# A helical minibinder on the loops of an archaeal nucleotidyltransferase domain

The surface that the binder covered on its target, a nucleotidyltransferase domain protein from Archaea, consisted mostly of loops, bordered by helical residues and a little strand. It offered exposed backbone, charged side chains and a nonpolar patch. Nothing here was measured: every structure and outcome is a computed prediction.

Target sequence: MALKNFGLNDNDLETIIAILRKYPQIEQALIFGSRAKGNFKPGSDVDIVIKGNVEDIITDISFSLNEDSLLPYKFDVLDYSSISNENLIEHINRVGIVFYERKGDNQ

Starting binder, 80 residues: QRPKKLPPGATEEEKEEYYTYYNIDKIKKRLKKNKNITYEQVLRLYNYYKKLYKEMKNPEVRKEILEFIEILEKKLKELQ

In silico complex, binder last:
Amino acid sequence: MALKNFGLNDNDLETIIAILRKYPQIEQALIFGSRAKGNFKPGSDVDIVIKGNVEDIITDISFSLNEDSLLPYKFDVLDYSSISNENLIEHINRVGIVFYERKGDNQ
Amino acid sequence: QRPKKLPPGATEEEKEEYYTYYNIDKIKKRLKKNKNITYEQVLRLYNYYKKLYKEMKNPEVRKEILEFIEILEKKLKELQ
């Protein structure tokens, strides 16, 4: 049972993490939305929220995932600190699942 | 015909159909321009689109997926 892969293909989560690891400003990344709740389809969006000092690079992160990769998904990439929608913040806090956390170069 | 824009209030099914076209176009472009693509990367794509084809209901989108599966099969043969 691969519940922690959020319905992504084998190795796709590892590929996402490898991309995110290139940005040392990222402290954590969480999946939210349908893939976190378990009501996704193979072609569903991948909803990601980034915690860290990422305001100036969130567009670069989104480009790396959406345009500069072979990943077959549309990514919706948000900067947690920039979210003003209270309902979205509550959703993320309730169902968001940490899938990447920066622990230094040893990982 | 593929949709040109995602309509407001699109269902999850409509989003999946729209983004399938978007993602196929993206990957076709990357496959043509990036000569460092590996067999394993293409095999993962092939497996993903086989799964997507199995669950996709819209016949126009199914046809697009099937055509792309054929492209991926050809690429796998080139990379062996």

The binder's first helix ran along the target's Asn66 to Lys74 stretch, while its second touched Leu70 and Pro72 and reached across to Asn9 and Pro42. Each variant was made from, and compared with, the working design, meaning the best one up to that point.

## Lys26Leu/Leu66Glu

With Lys26Leu/Leu66Glu, the modelled interface deteriorated severely, and the binder could not be placed with confidence. Its Lys26, in the first helix, had hydrogen-bonded to the backbone of target Asn66, Leu71 and Tyr73, which a leucine side chain cannot do. Binder Leu66, in the third helix, had made no consistent target contact. The lysine was the likelier culprit, although an effect of Glu66 on the fold could not be excluded.

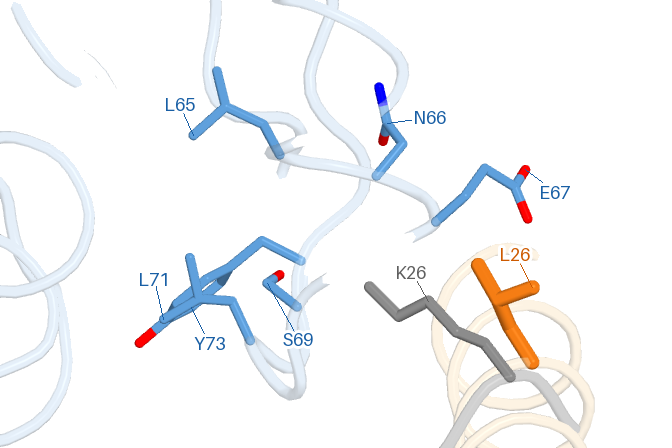
Lys26Leu near target Asn66, Leu71 and Tyr73, with the old side chain gray, the new one orange and target residues blue. Dashes in these pictures mark polar contacts in a single prediction; a bond that most other predictions lack is treated as absent in the text.

## Tyr22Lys

Tyr22Lys improved the modelled interface and became the working design. The first-helix tyrosine had hydrogen-bonded to target Glu67 and rested against Lys74. Lysine formed a salt bridge with Glu67 instead, and this charge pairing probably accounted for the gain.

Nearby contacts shifted too. Binder Glu16 exchanged its packing on target Lys41 and its hydrogen bond to the Gly43 backbone for a salt bridge with Lys41, and binder Lys26 settled against Glu67. Less favorably, binder Tyr19 left target Asp45, and binder Glu12 came close to that like-charged residue.

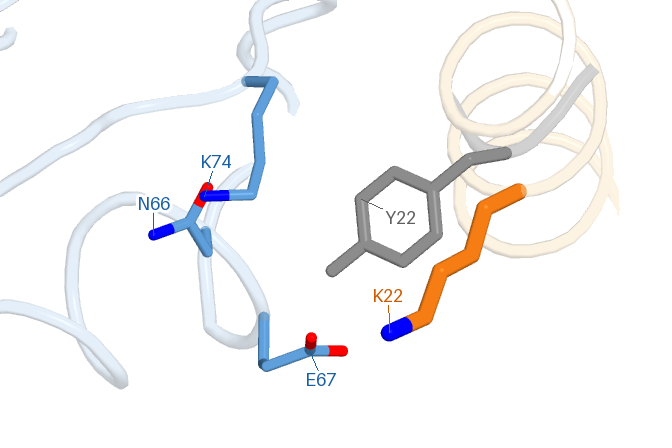
Tyr22Lys with target Asn66, Glu67 and Lys74.

## Tyr19Leu

The modelled interface deteriorated sharply with Tyr19Leu, leaving no reliable binding mode. Tyr19, in the first helix, had lain against target Lys74. An aromatic ring gives a lysine side chain a broad, flat surface to rest on, and the shorter, branched leucine presumably could not replace it.

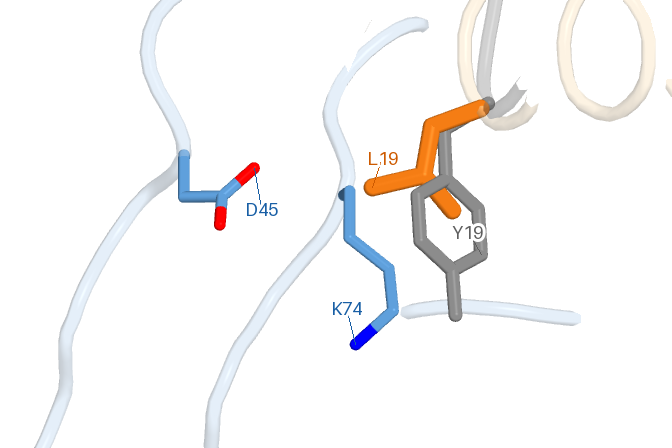
Tyr19Leu laid onto the earlier design's pose, with target Asp45 and Lys74.

## Leu45Phe/Leu52Asn

Leu45Phe/Leu52Asn caused a large deterioration of the modelled interface, and the binder's position became uncertain. Both second-helix leucines had packed against target prolines, Leu45 on Pro72 and Leu52 on Pro42. Phenylalanine may have been too bulky for the first site, or asparagine too polar for the second, but the variant could not distinguish the two.

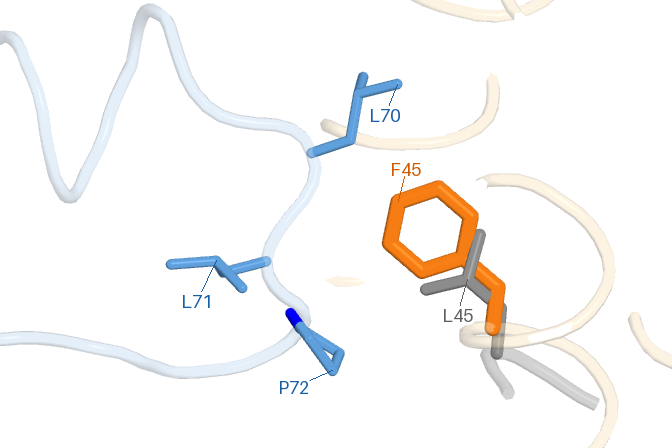
Leu45Phe with target Leu70, Leu71 and Pro72.

## Tyr48Gln

Under Tyr48Gln the modelled interface deteriorated badly, with no dependable placement of the binder. From the second helix, Tyr48 had spanned two target loops, hydrogen-bonding to the Pro42 backbone and packing against Pro42, Pro72 and Tyr73. Glutamine can also form hydrogen bonds, so the result suggested a need for the ring's reach and packing surface.

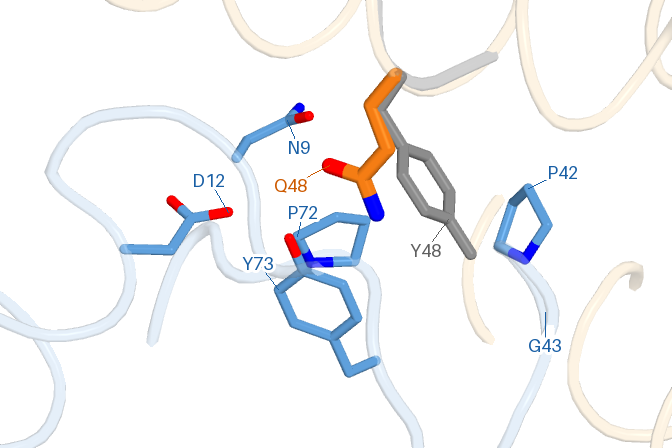
Tyr48Gln laid onto the earlier design's pose, with target Pro42, Pro72 and Tyr73.

## Ile27Asp/Arg44Lys

A steep deterioration of the modelled interface followed Ile27Asp/Arg44Lys, and no trustworthy complex emerged. Binder Ile27, in the first helix, had touched target Pro72. Arg44, in the second, had packed on target Asn11 and used its own backbone to hydrogen-bond to Asn9. Putting a carboxylate against a proline ring looked more damaging than exchanging two basic residues, though neither substitution was tested alone.

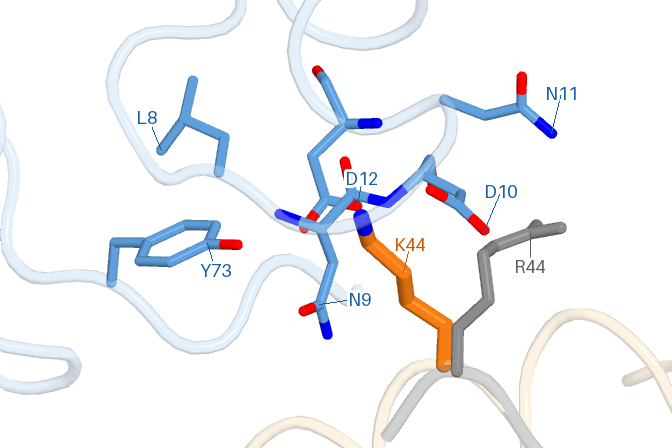
Arg44Lys laid onto the earlier design's pose, with target Asn9, Asp10, Asn11 and Asp12.

## Asn23His

Asn23His made the modelled interface deteriorate drastically and left the binding mode unresolved. The first-helix asparagine had sat against target Pro72 and hydrogen-bonded to its backbone. Histidine is polar too, but its larger, rigid ring probably could not make the same bond in so close a space.

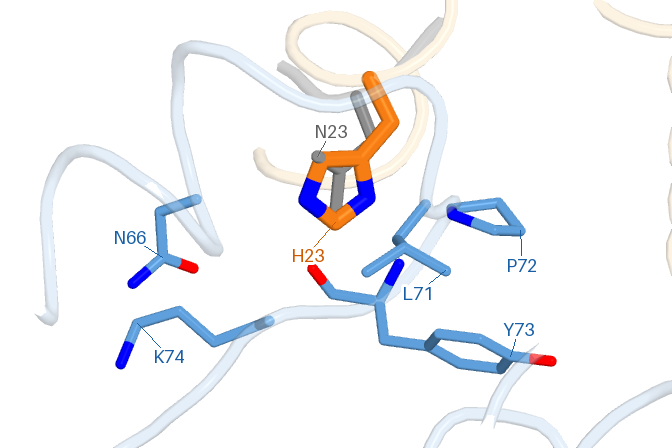
Asn23His with target Leu71, Pro72 and Tyr73.

## Leu45Phe/Tyr49Ala

For Leu45Phe/Tyr49Ala, the modelled interface deteriorated greatly, and the binder had no well-defined position. The two original residues, a turn apart on the second helix, had both contacted target Pro72. Adding bulk at one and removing it at the other apparently failed to rebuild the proline's seat. Phe45 had now appeared in two poor variants, but always with another substitution, so its own effect remained uncertain.

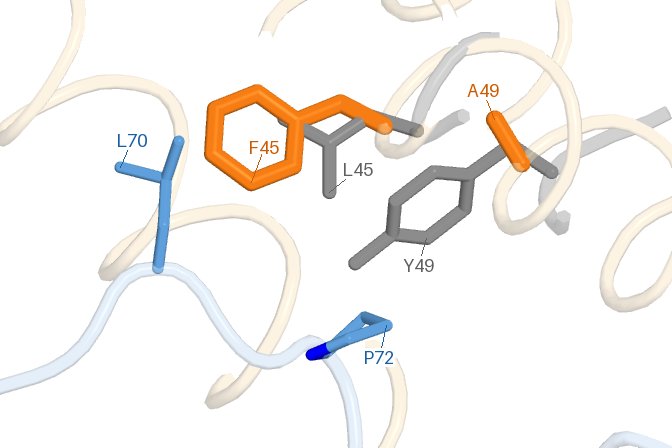
Leu45Phe/Tyr49Ala laid onto the earlier design's pose, with target Leu70 and Pro72.

## Tyr48Thr

The modelled interface deteriorated heavily on making Tyr48Thr, and the complex could not be predicted with confidence. Threonine retains a hydroxyl but holds it close to the helix. It was probably too short either to reach the backbone of target Pro42 or to cover Pro72 and Tyr73 as tyrosine had.

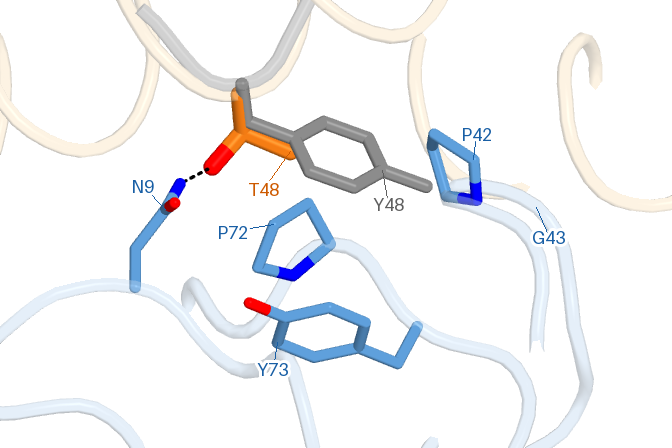
Tyr48Thr with target Pro42, Gly43, Pro72 and Tyr73.

## Lys26Asn

Lys26Asn brought a major deterioration of the modelled interface, with no settled orientation for the binder. In the working design, Lys26 had lain along target Glu67 and hydrogen-bonded to the backbone of Asn66, Ser69 and Leu71. A long side chain ending in a charged amine is well suited to gathering backbone carbonyls, and the short, neutral asparagine presumably could not do so. This single substitution showed that the position mattered in its own right.

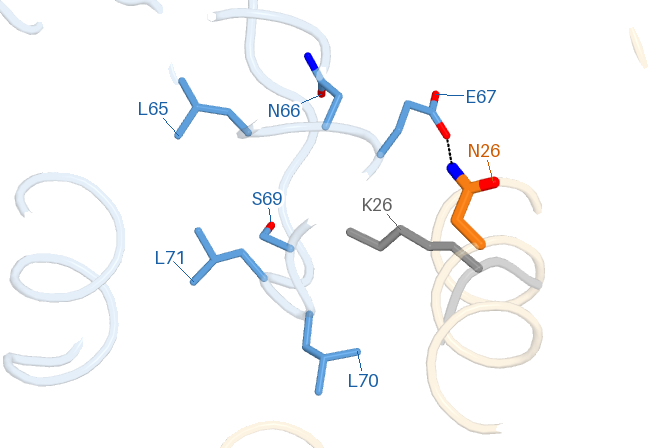
Lys26Asn with target Asn66, Glu67, Ser69 and Leu71.

## Glu16Asn/Tyr48Val

With Glu16Asn/Tyr48Val, the modelled interface deteriorated markedly and no credible arrangement was found. Binder Glu16, in the first helix, had formed a salt bridge with target Lys41 and touched Gly43. Asparagine removed that charge, while valine removed the ring and hydroxyl that had linked target Pro42 with Pro72 and Tyr73. Given the other Tyr48 variants, valine could have been enough, so little could be inferred about Glu16.

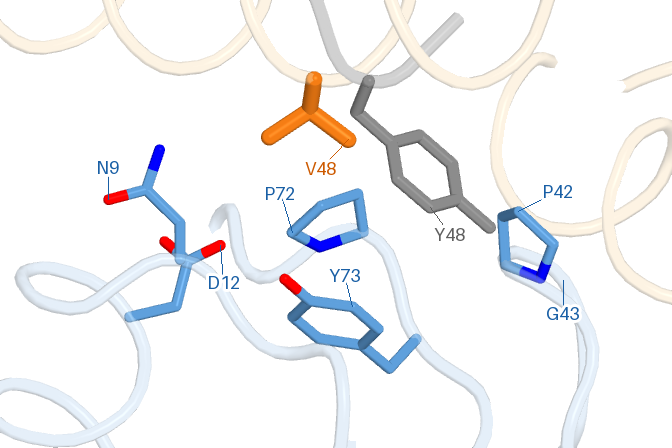
Tyr48Val with target Pro42, Gly43, Pro72 and Tyr73.

## Lys51Ser

Lys51Ser left the modelled interface essentially unchanged and was not carried forward. The second-helix lysine had hydrogen-bonded to target Asn9, whereas serine packed against Pro42. Either the hydrogen bond was worth little or the new contact made up for it.

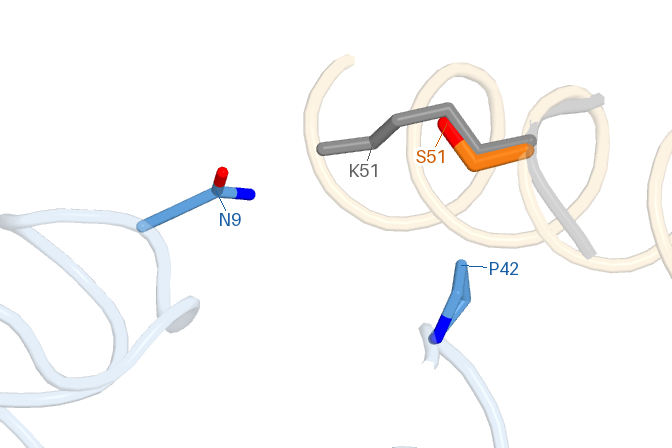
Lys51Ser with target Asn9 and Pro42.

## Arg30Lys/Lys51Glu

The modelled interface improved with Arg30Lys/Lys51Glu, and both substitutions joined Tyr22Lys in the working design. On the first helix, Lys30 kept the arginine's salt bridge with target Asp68 and its packing along Asp68, Ser69 and Leu70. Glu51 gave up the hydrogen bond to target Asn9 and only grazed Pro42, and the backbone of binder Arg44 also lost its bond to Asn9. These contacts did not explain the gain, and neither substitution could be credited separately.

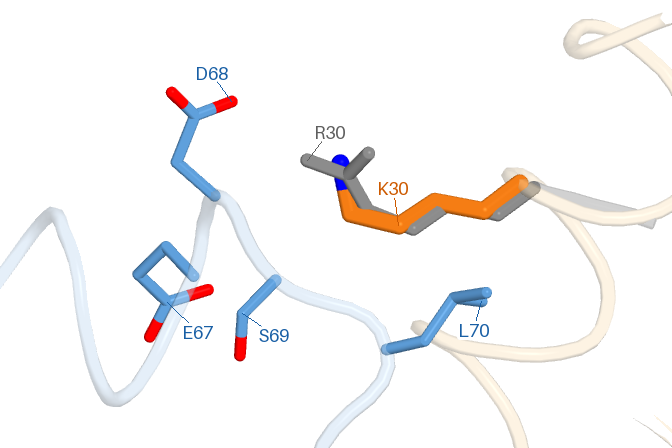
Arg30Lys with target Asp68, Ser69 and Leu70.

## Arg44Asn

Arg44Asn improved the modelled interface and was kept in the working design. By this stage, the arginine had merely leaned against target Asn11. With asparagine, the binder's backbone hydrogen bond to target Asn9 returned, and new hydrogen bonds formed to Asp12 and the Asp10 backbone. A compact amide seemed to fit this polar edge better than a long, flexible side chain, despite the acidic residues nearby.

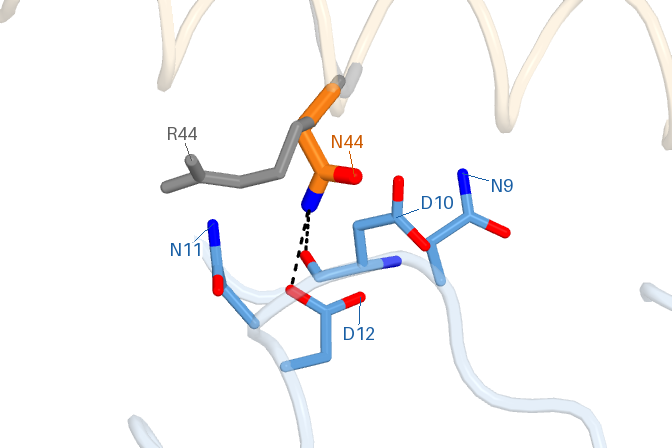
Arg44Asn with target Asn9, Asp10, Asn11 and Asp12.

## Lys26Leu/Lys30Gln

Lys26Leu/Lys30Gln led to a pronounced deterioration of the modelled interface. Leu26 still touched target Glu67, but the hydrogen bonds to the Asn66, Ser69 and Leu71 backbone were gone. Lys30 had been packing along target Asp68, Ser69 and Leu70, by now without its salt bridge; Gln30 kept the Leu70 contact and hydrogen-bonded to the Ser69 backbone.

Further off, binder Asn23 stopped packing on target Pro72, and Tyr48 lost its bond to the Pro42 backbone. Losing Lys26 was a plausible cause, in line with Lys26Asn, although Gln30 may have contributed.

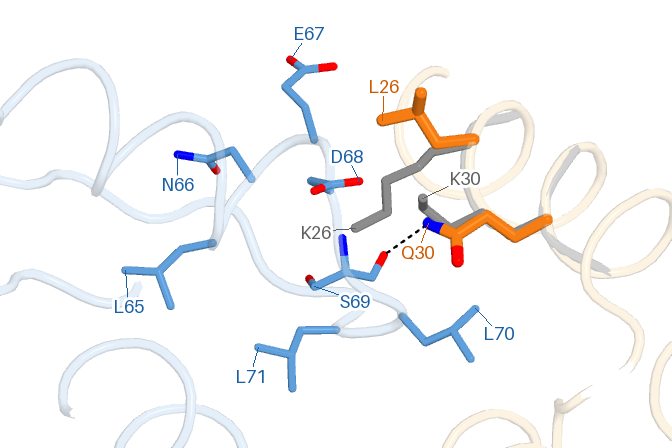
Lys26Leu/Lys30Gln with target Asn66, Glu67, Asp68, Ser69, Leu70 and Leu71.

## Leu45Ala

The modelled interface deteriorated substantially with Leu45Ala. Leucine had packed on target Leu70 and Pro72, whereas alanine made no lasting contact. Binder Tyr48 also lost its hydrogen bond to the Pro42 backbone, and binder Glu55 came away from target Lys41. Leu45 therefore seemed both to cover the nonpolar patch and to hold the second helix in position.

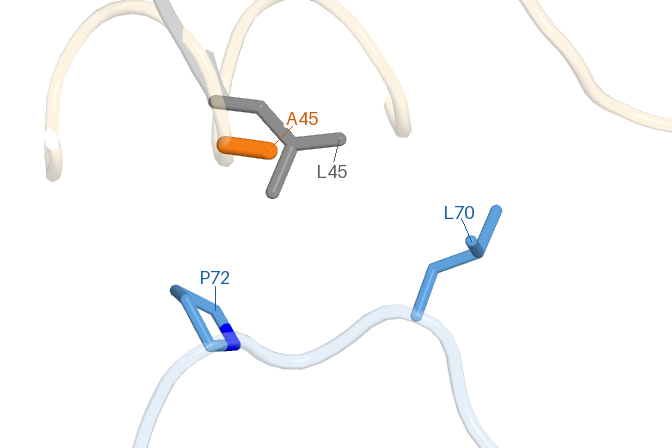
Leu45Ala with target Leu70 and Pro72.

## The final design and what this target wants

The best design carried Tyr22Lys/Arg30Lys/Arg44Asn/Lys51Glu. Its modelled interface was greatly improved over the start and was predicted with confidence.

Final sequence: QRPKKLPPGATEEEKEEYYTYKNIDKIKKKLKKNKNITYEQVLNLYNYYKELYKEMKNPEVRKEILEFIEILEKKLKELQ

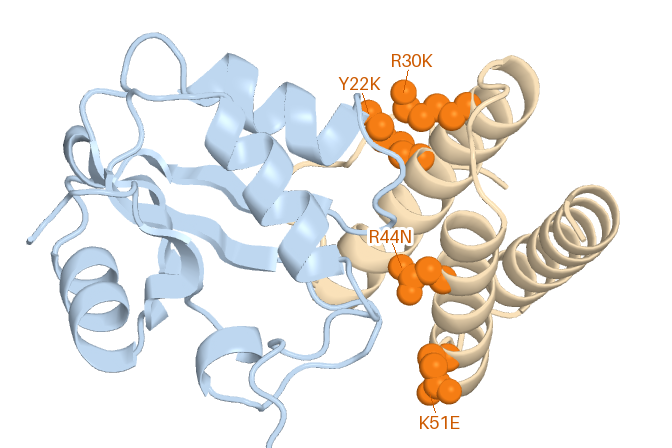
The whole final complex, with the target pale blue, the binder pale orange and the side chains that differ from the start as orange spheres.

The predictions favored a nonpolar seat for target Leu70 and Pro72, built around binder Leu45 with Ile27 and Tyr49 alongside, and a tyrosine at binder position 48 linking that loop to Pro42. They also favored a long, charged Lys26 and a compact Asn23 to engage the target's exposed backbone, and an aromatic Tyr19 against target Lys74. The evidence for Ile27, Tyr49 and Leu52, the last of which covered Pro42, came only from paired substitutions.

The predicted gains lay around this core: Lys22 opposite target Glu67, Asn44 beside the Asn9 to Asp12 stretch, and Lys30 together with Glu51. Binder position 51 appeared tolerant. The predictions argued against shrinking Tyr19, Leu45 or Tyr48, enlarging Asn23, or replacing Lys26 with a shorter, uncharged side chain.